An aspartate just after a proline in a loop marks this site on the target, a thioesterase from Bacteroidota. The surrounding surface includes the N-terminal region, hydrophobic helix residues and a charged C-terminal tail.

Target sequence: MNKEIDRMTIDEINSACKDTFMELLGIEFTAATESSLEARMPITPKLYQPMEVVHGGALISLAESVGSAASFLLVDPDKFNVLGSSVNSQHLAPARKGTLTAKATLLVKADFKHIWDVKIEDDTGKLISISRVTNSIKPRKPEELR

Starting antibody Fv: VH: QVQLQESGPGLVKPSETLSLTCTVSGFSFGYYRWHWVRQAPGKGLEWLGVIRHDGVSAYNTPFTSRLTISVDTSKNQFSLKLSSVTAADTAVYYCARTFYGPIDHWGQGTLVTVSS VL: EIVLTQSPDFQSVTPKEKVTITCRASQSVDSDLHWYQQKPDQSPKLLIKHASFPQSGIPSRFSGSGSGTDFTLTINSLEAEDAATYYCQQDYSSPWTFGQGTKLEIK

Predicted starting complex, target first:
Amino acid sequence: MNKEIDRMTIDEINSACKDTFMELLGIEFTAATESSLEARMPITPKLYQPMEVVHGGALISLAESVGSAASFLLVDPDKFNVLGSSVNSQHLAPARKGTLTAKATLLVKADFKHIWDVKIEDDTGKLISISRVTNSIKPRKPEELR
Amino acid sequence: QVQLQESGPGLVKPSETLSLTCTVSGFSFGYYRWHWVRQAPGKGLEWLGVIRHDGVSAYNTPFTSRLTISVDTSKNQFSLKLSSVTAADTAVYYCARTFYGPIDHWGQGTLVTVSS
Amino acid sequence: EIVLTQSPDFQSVTPKEKVTITCRASQSVDSDLHWYQQKPDQSPKLLIKHASFPQSGIPSRFSGSGSGTDFTLTINSLEAEDAATYYCQQDYSSPWTFGQGTKLEIK
């Protein structure tokens, strides 16, 4: 029998986000491939900073969420933990309305590190931010059952 | 739509092996933990054991010599075998799923009666 | 093995009353204590996870509190449909264990 793990479906990923920060922000995953993960985040006033544009921290949170989930889908979670290591972001344009789309694309898959490129665009395809998300990949104890 | 369905004989003779299968549908098999829990008629819930998709398992202490939990990932199934059964093993048997936390999905349960 | 002791074993209750069920662990389980509801002839259903966090879809009248060894499930205004058996369960350490159950019936 092949012991490789089947990747979680989009519905399963979104179900796992119930009662989490991702749900609080309205993040919904939409598509995955073997080297990418996409999500959307509808813009609401609760994502604003005081000047009524999306808070830079909300953009970083979206990028980190997609990058971290992408690594989680890439590993066998029985054998490895995925831990966020760093996020480096460039905020390129303000966003006020509509829905943001984030796409994480795999740049580096190493034994203990994944690096993802995350682009966030608005409804018109305008680039709102770019981020580099680095995750640490650490072994779990072989007998972990929780 | 996630579903867990127990199947197997509802009647087992004393000293024989109770064998049940749980069929899992609607999600990936390998990200979760798979449990068996039983409930004797009129009694409380009793955890039997857990298995990962790669076969690593743990059993409740009274069952370590009689219980085997196994997994067939190609069929999205996991199974229970309990050897040398007695009337005390008469119960509703539930399969169950966890994801980093409490049991979030239960099967419907299947009654297994141990009787001559 | 961590033993969970619930109190009371049984309670007959009037609708609209506040109901409190306790669960005491024989040693600390931190917040790794969960509550399930089981109606007659049904599978258990998750109510409260990690001591105090309601599962999605659970009525707001259910709440949980506690940590360490002493935990409480509260139903603030009992409804007839809440007649069921309630179980606490820990997953802090193997073997995972359940409390003996608390049965609520309507007067």

All structures and binding outcomes here are computed, and none comes from an experiment. Binder residues are labelled HC (heavy chain) or LC (light chain) and numbered sequentially along each chain; unlabelled residues belong to the target. Each variant is compared with the reference, the best design up to that point.

## HC p.Val56Ile

This substitution adds a methylene to HC Val56 in CDR-H2. The starting design cannot be placed reliably on the target, so its contacts are unknown. Predicted affinity stays about level. The variant's placement is also uncertain, and the reference is unchanged.

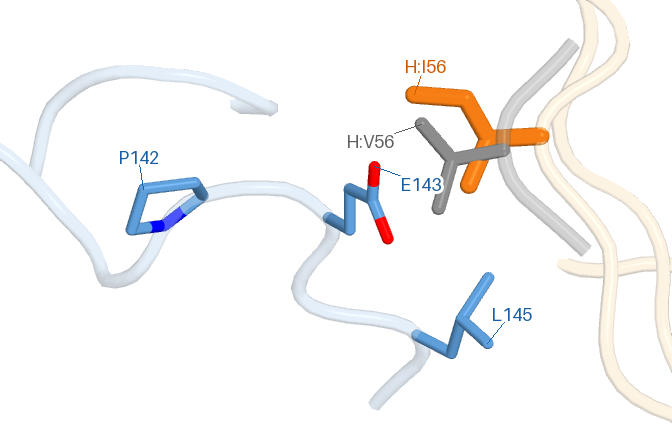
HC p.Val56Ile, with the old side chain in gray, the new one in orange, and target Pro142, Glu143 and Leu145 in blue. Throughout, dashed lines are the polar contacts of just the one model drawn; the text goes by what most predictions agree on, which may be fewer bonds.

## HC p.Arg52Gly

HC Arg52 in CDR-H2, with no assignable partners, loses its side chain. Predicted affinity falls. Removing a charge or loosening the loop could be responsible, but neither complex is defined well enough to tell.

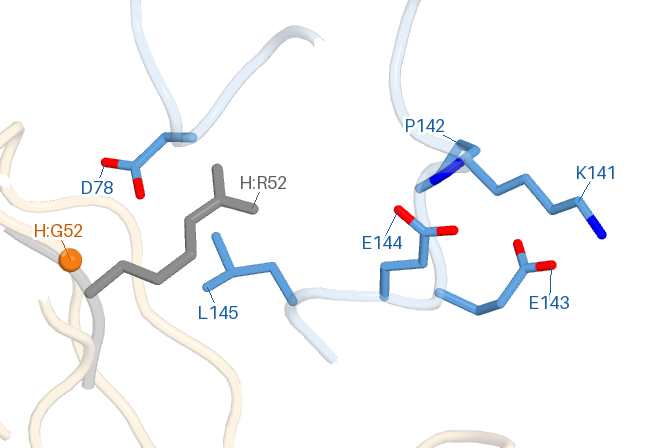
HC p.Arg52Gly with target Asp78 and Lys141 through Leu145.

## HC p.Tyr31Thr

A small, branched threonine replaces HC Tyr31 in CDR-H1, whose contacts are likewise unresolved. The variant is expected to be a weaker binder. It yields no dependable pose, so a need for the aromatic ring is only a possibility.

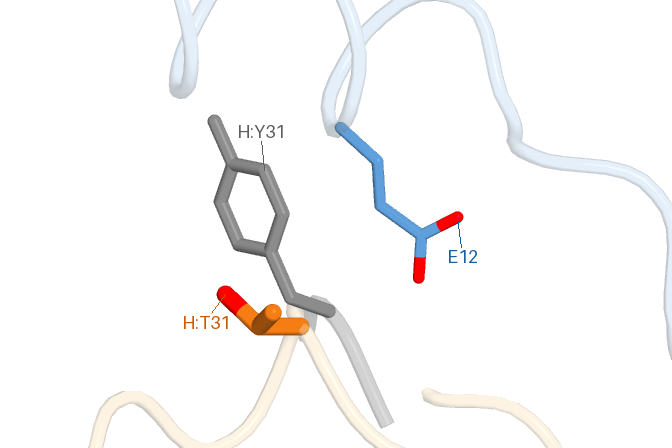
HC p.Tyr31Thr near target Glu12, with the reference overlaid on the variant's pose.

## HC p.Phe27His

HC Phe27 in CDR-H1, also without known partners, becomes a smaller, more polar histidine. Predicted affinity hardly moves, and the substitution is not kept. The binding geometry remains unsettled.

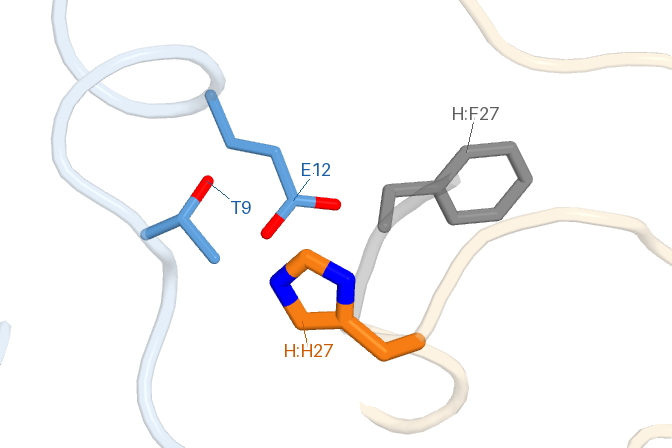
HC p.Phe27His with target Thr9 and Glu12.

## HC p.Tyr31Glu

An acidic side chain takes the place of HC Tyr31, still in the starting design. Predicted affinity decreases. No trustworthy contacts explain this, though together with threonine it suggests that polarity alone cannot replace tyrosine.

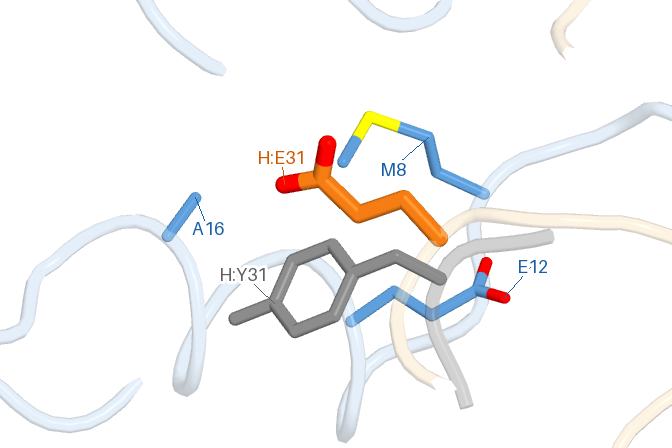
HC p.Tyr31Glu near target Met8, Glu12 and Ala16, with the reference overlaid on the variant's pose.

## LC p.Ser94Phe

LC Ser94 in CDR-L3, whose contacts are undetermined, becomes a bulky phenylalanine. Predicted affinity rises sharply, and this variant becomes the reference.

The complex now has a well-defined pose, with LC Phe94 lying against Leu145 and Arg146 at the target's C-terminus. The ring probably gives the leucine and the aliphatic part of the arginine a nonpolar surface that serine cannot offer.

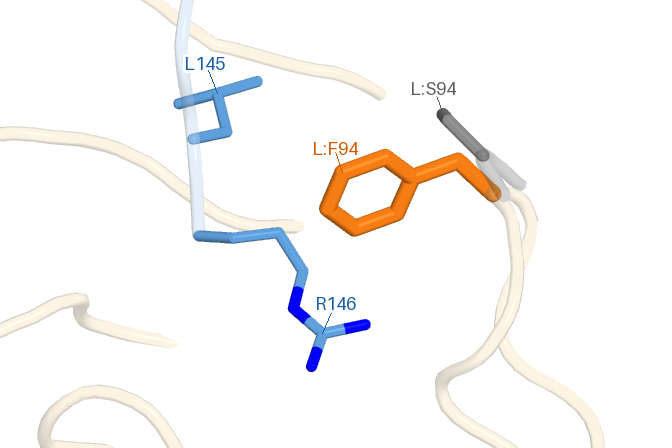
LC p.Ser94Phe with target Leu145 and Arg146.

## HC p.Arg33His

Histidine replaces HC Arg33 in CDR-H1. The arginine forms a salt bridge with Asp78, hydrogen bonds to the backbone of Leu145 and Arg146, and rests against Leu145, although it also sits near the positive Arg140. Predicted affinity falls steeply.

The variant can no longer be positioned with confidence. Histidine is shorter and mostly neutral, so it probably cannot link the acidic loop to the tail.

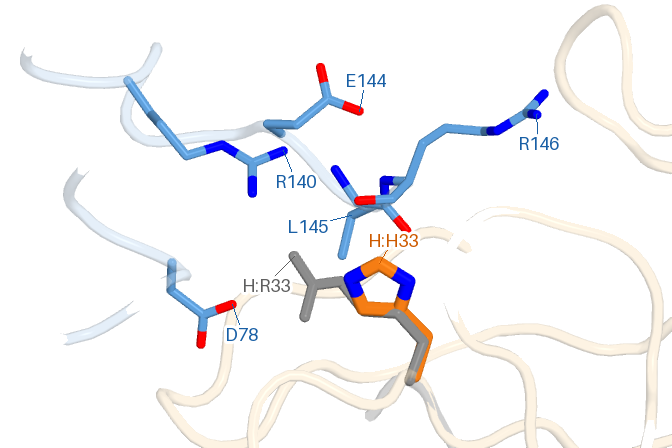
HC p.Arg33His overlaid on the reference pose, with target Asp78, Arg140, Leu145 and Arg146.

## HC p.Arg52Glu

This substitution reverses the charge of HC Arg52, which in the reference contacts Asp78 and Leu145, pairs with the Asp78 carboxylate, and hydrogen bonds to the backbone of Pro142 and Glu144. The change is predicted to destabilize the complex severely.

No reliable pose remains. Glutamate cannot donate those hydrogen bonds and would likely repel Asp78. The earlier glycine result also fits a need for the arginine side chain.

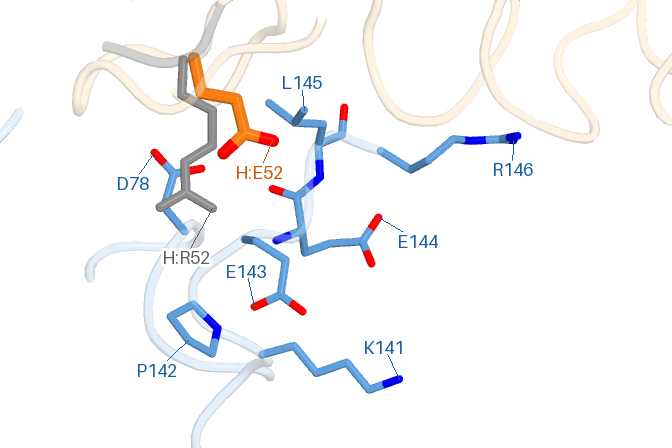
HC p.Arg52Glu overlaid on the reference pose, with target Asp78, Pro142, Glu144 and Leu145.

## HC p.Phe99Tyr

A hydroxyl is added to HC Phe99 in CDR-H3, which nestles among Met8, Ala16 and Phe72. A weaker binder is expected.

HC Tyr99 still touches Met8 and Ala16, but both it and its neighbor HC Tyr100 lose contact with Phe72. This hydrophobic patch seems to accommodate the polar tip poorly, perhaps shifting the loop.

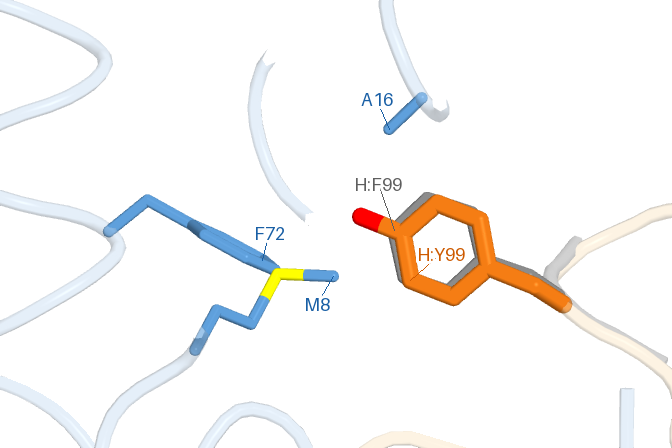
HC p.Phe99Tyr with target Met8, Ala16 and Phe72.

## HC p.His53Phe

HC His53 in CDR-H2 leans on Ile5 and hydrogen bonds to Asp78. With phenylalanine in its place, predicted affinity decreases greatly.

The binding mode becomes uncertain. A plausible cause is that the larger, nonpolar ring crowds the Asp78 carboxylate while depriving it of a hydrogen bond.

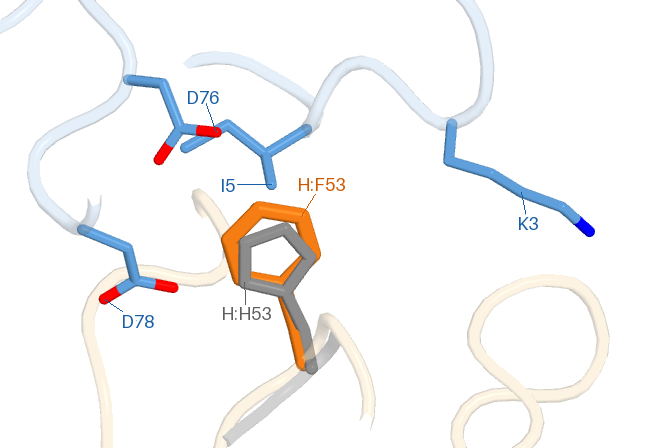
HC p.His53Phe overlaid on the reference pose, with target Ile5, Asp76 and Asp78.

## HC p.Ser28Thr

Threonine adds a methyl group to HC Ser28 in CDR-H1. The serine touches Asp6, hydrogen bonds to the Arg7 backbone, and bonds to Glu12 through both its hydroxyl and its backbone. Predicted affinity increases, and the substitution joins LC p.Ser94Phe in the reference.

HC Thr28 keeps the Asp6 and Glu12 interactions and now reaches Met8, though the Arg7 bond is absent from this model. The gain likely comes from extra nonpolar contact with the hydroxyl retained.

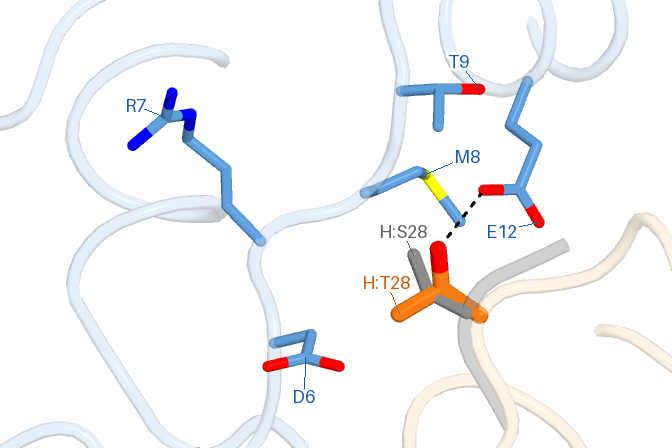
HC p.Ser28Thr with target Asp6, Arg7, Met8 and Glu12.

## HC p.Tyr31Phe

This substitution removes the hydroxyl of HC Tyr31, which now sits among Ile5, Arg7, Met8, Phe72 and Pro77. The variant is expected to be a much weaker binder.

HC Phe31 retains all those neighbors except Ile5, while HC Thr28 gains contact with Arg7 and a hydrogen bond to its backbone. These small shifts do not explain so large a loss. The hydroxyl appears to matter, although no hydrogen bond from it to the target is modelled.

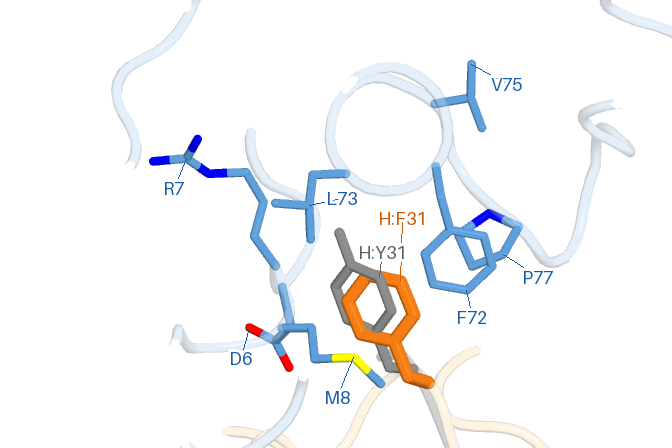
HC p.Tyr31Phe with target Arg7, Met8, Phe72 and Pro77.

## HC p.Tyr31Leu

Leucine replaces HC Tyr31 in the same niche between the N-terminal loop, Phe72 and Pro77. Predicted affinity falls a long way.

The model no longer settles on a clear pose. Leucine is hydrophobic but has neither a flat ring nor a hydroxyl. Taken with threonine, glutamate and phenylalanine, it suggests that this position needs both.

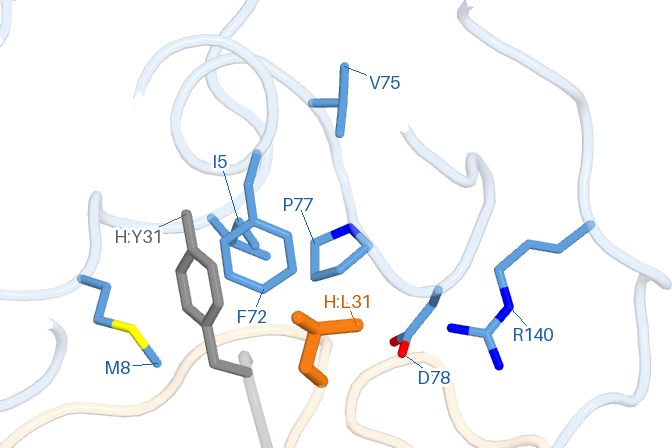
HC p.Tyr31Leu overlaid on the reference pose, with target Ile5, Met8, Phe72 and Pro77.

## HC p.Arg33Trp

HC Arg33, which connects Asp78 to the backbone of Leu145 and Arg146, becomes tryptophan. The substitution is predicted to destabilize the complex greatly.

New contacts cannot be assigned with confidence. Size is apparently not enough: the rigid, neutral indole forms no salt bridge and offers less hydrogen bonding than a guanidinium group.

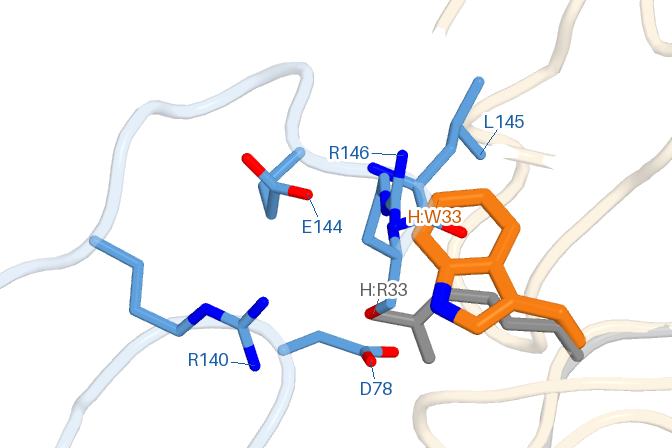
HC p.Arg33Trp overlaid on the reference pose, with target Asp78, Arg140, Leu145 and Arg146.

## LC p.Tyr92Phe

LC Tyr92 in CDR-L3, which only grazes Arg146, loses its hydroxyl. Predicted affinity is essentially unchanged, and the reference stands.

The backbone of LC Phe92 hydrogen bonds to Arg146, while HC Arg52 loses its salt bridge with Asp78. These changes may offset each other, or this peripheral hydroxyl may simply contribute little.

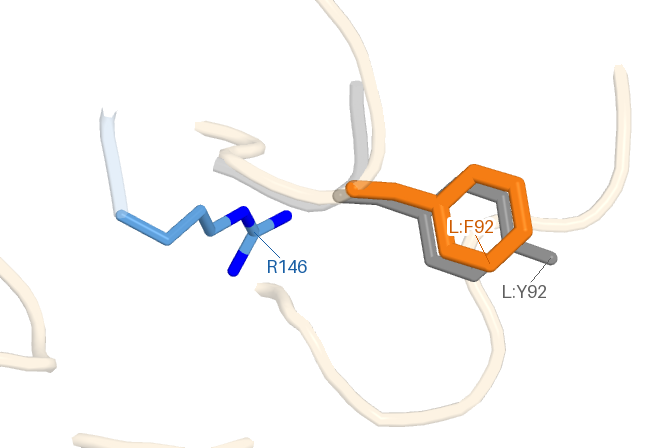
LC p.Tyr92Phe with target Arg146.

## HC p.His53Lys

Lysine replaces HC His53, the residue that touches Ile5 and hydrogen bonds to Asp78. The variant is expected to be a stronger binder and becomes the reference.

HC Lys53 gives up Ile5, lies along Asp78 and forms salt bridges with both Asp76 and Asp78. Elsewhere, HC Thr28 gains a hydrogen bond to the Arg7 backbone and HC Arg33 gains one to the Glu144 backbone, while HC Arg52 loses its salt bridge with Asp78. A flexible cation probably suits this acidic loop better than histidine does, consistent with the poor result for nonpolar phenylalanine.

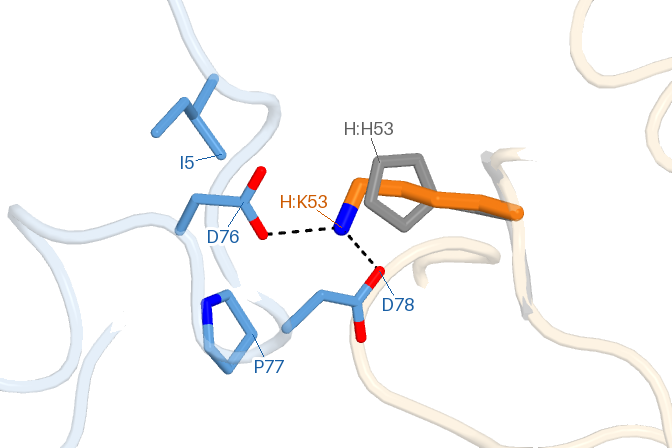
HC p.His53Lys with target Ile5, Asp76, Pro77 and Asp78.

## HC p.Arg33Asp

Aspartate replaces HC Arg33, which now pairs with Asp78 and bonds to the backbone of Glu144, Leu145 and Arg146, with Arg140 close by. Predicted affinity decreases sharply.

The pose becomes unreliable. Any attraction to Arg140 is probably outweighed by repulsion from Asp78 and the loss of bonds to the tail. Like histidine and tryptophan, aspartate lacks arginine's combination of reach and positive charge.

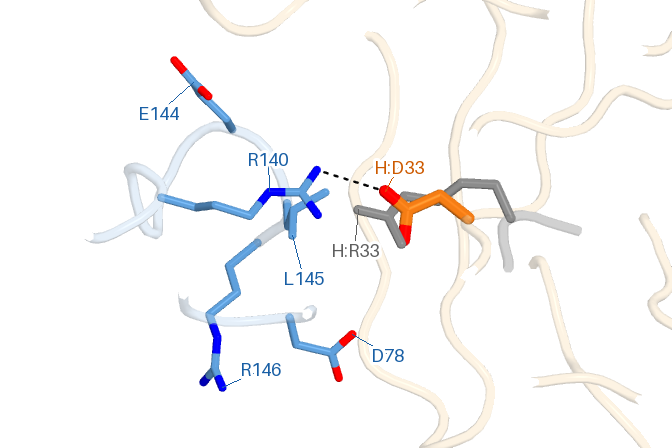
HC p.Arg33Asp overlaid on the reference pose, with target Asp78, Arg140 and Glu144 through Arg146.

## The resulting design

The best design overall is HC p.Ser28Thr + HC p.His53Lys + LC p.Ser94Phe. It has a confidently modelled interface and is expected to be a much stronger binder than the starting Fv.

Its sequence: VH: QVQLQESGPGLVKPSETLSLTCTVSGFTFGYYRWHWVRQAPGKGLEWLGVIRKDGVSAYNTPFTSRLTISVDTSKNQFSLKLSSVTAADTAVYYCARTFYGPIDHWGQGTLVTVSS VL: EIVLTQSPDFQSVTPKEKVTITCRASQSVDSDLHWYQQKPDQSPKLLIKHASFPQSGIPSRFSGSGSGTDFTLTINSLEAEDAATYYCQQDYSFPWTFGQGTKLEIK

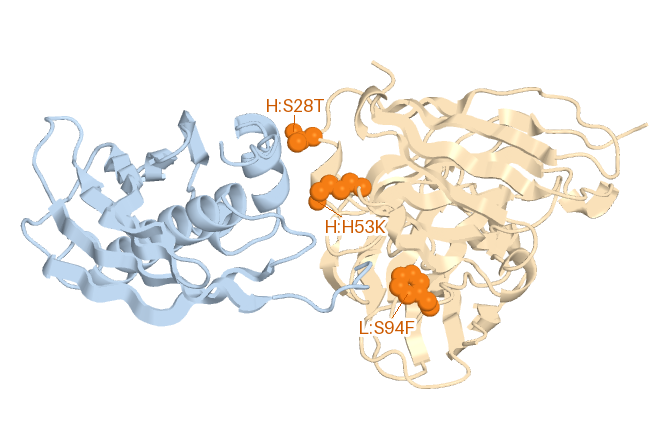
The whole complex, with the target in pale blue, the binder in pale orange and the side chains that differ from the start as orange spheres.

## What the predictions favor

At the acidic loop, the predictions favor long, positively charged hydrogen bond donors. HC Lys53 pairs with Asp76 and Asp78, while HC Arg33 and HC Arg52 each contact Asp78 and bond to the backbone of the tail. Acidic replacements at HC 33 or 52 fare very poorly, as do histidine or tryptophan at HC 33 and phenylalanine at HC 53.

At the tail, they favor a hydrophobic surface for Leu145. LC Phe94, the source of the largest predicted gain, provides it alongside HC Val50 and HC Val56. The conservative substitutions tried at HC 56 and LC 92 make little difference.

Around Met8 and Phe72, they favor tyrosine at HC 31 and phenylalanine at HC 99, with threonine at HC 28 touching Met8 while hydrogen bonding to Glu12. Avoid smaller side chains at HC 31, and avoid treating the two aromatics as interchangeable here: predicted affinity falls when HC 99 gains a hydroxyl, and falls much further when HC 31 loses one.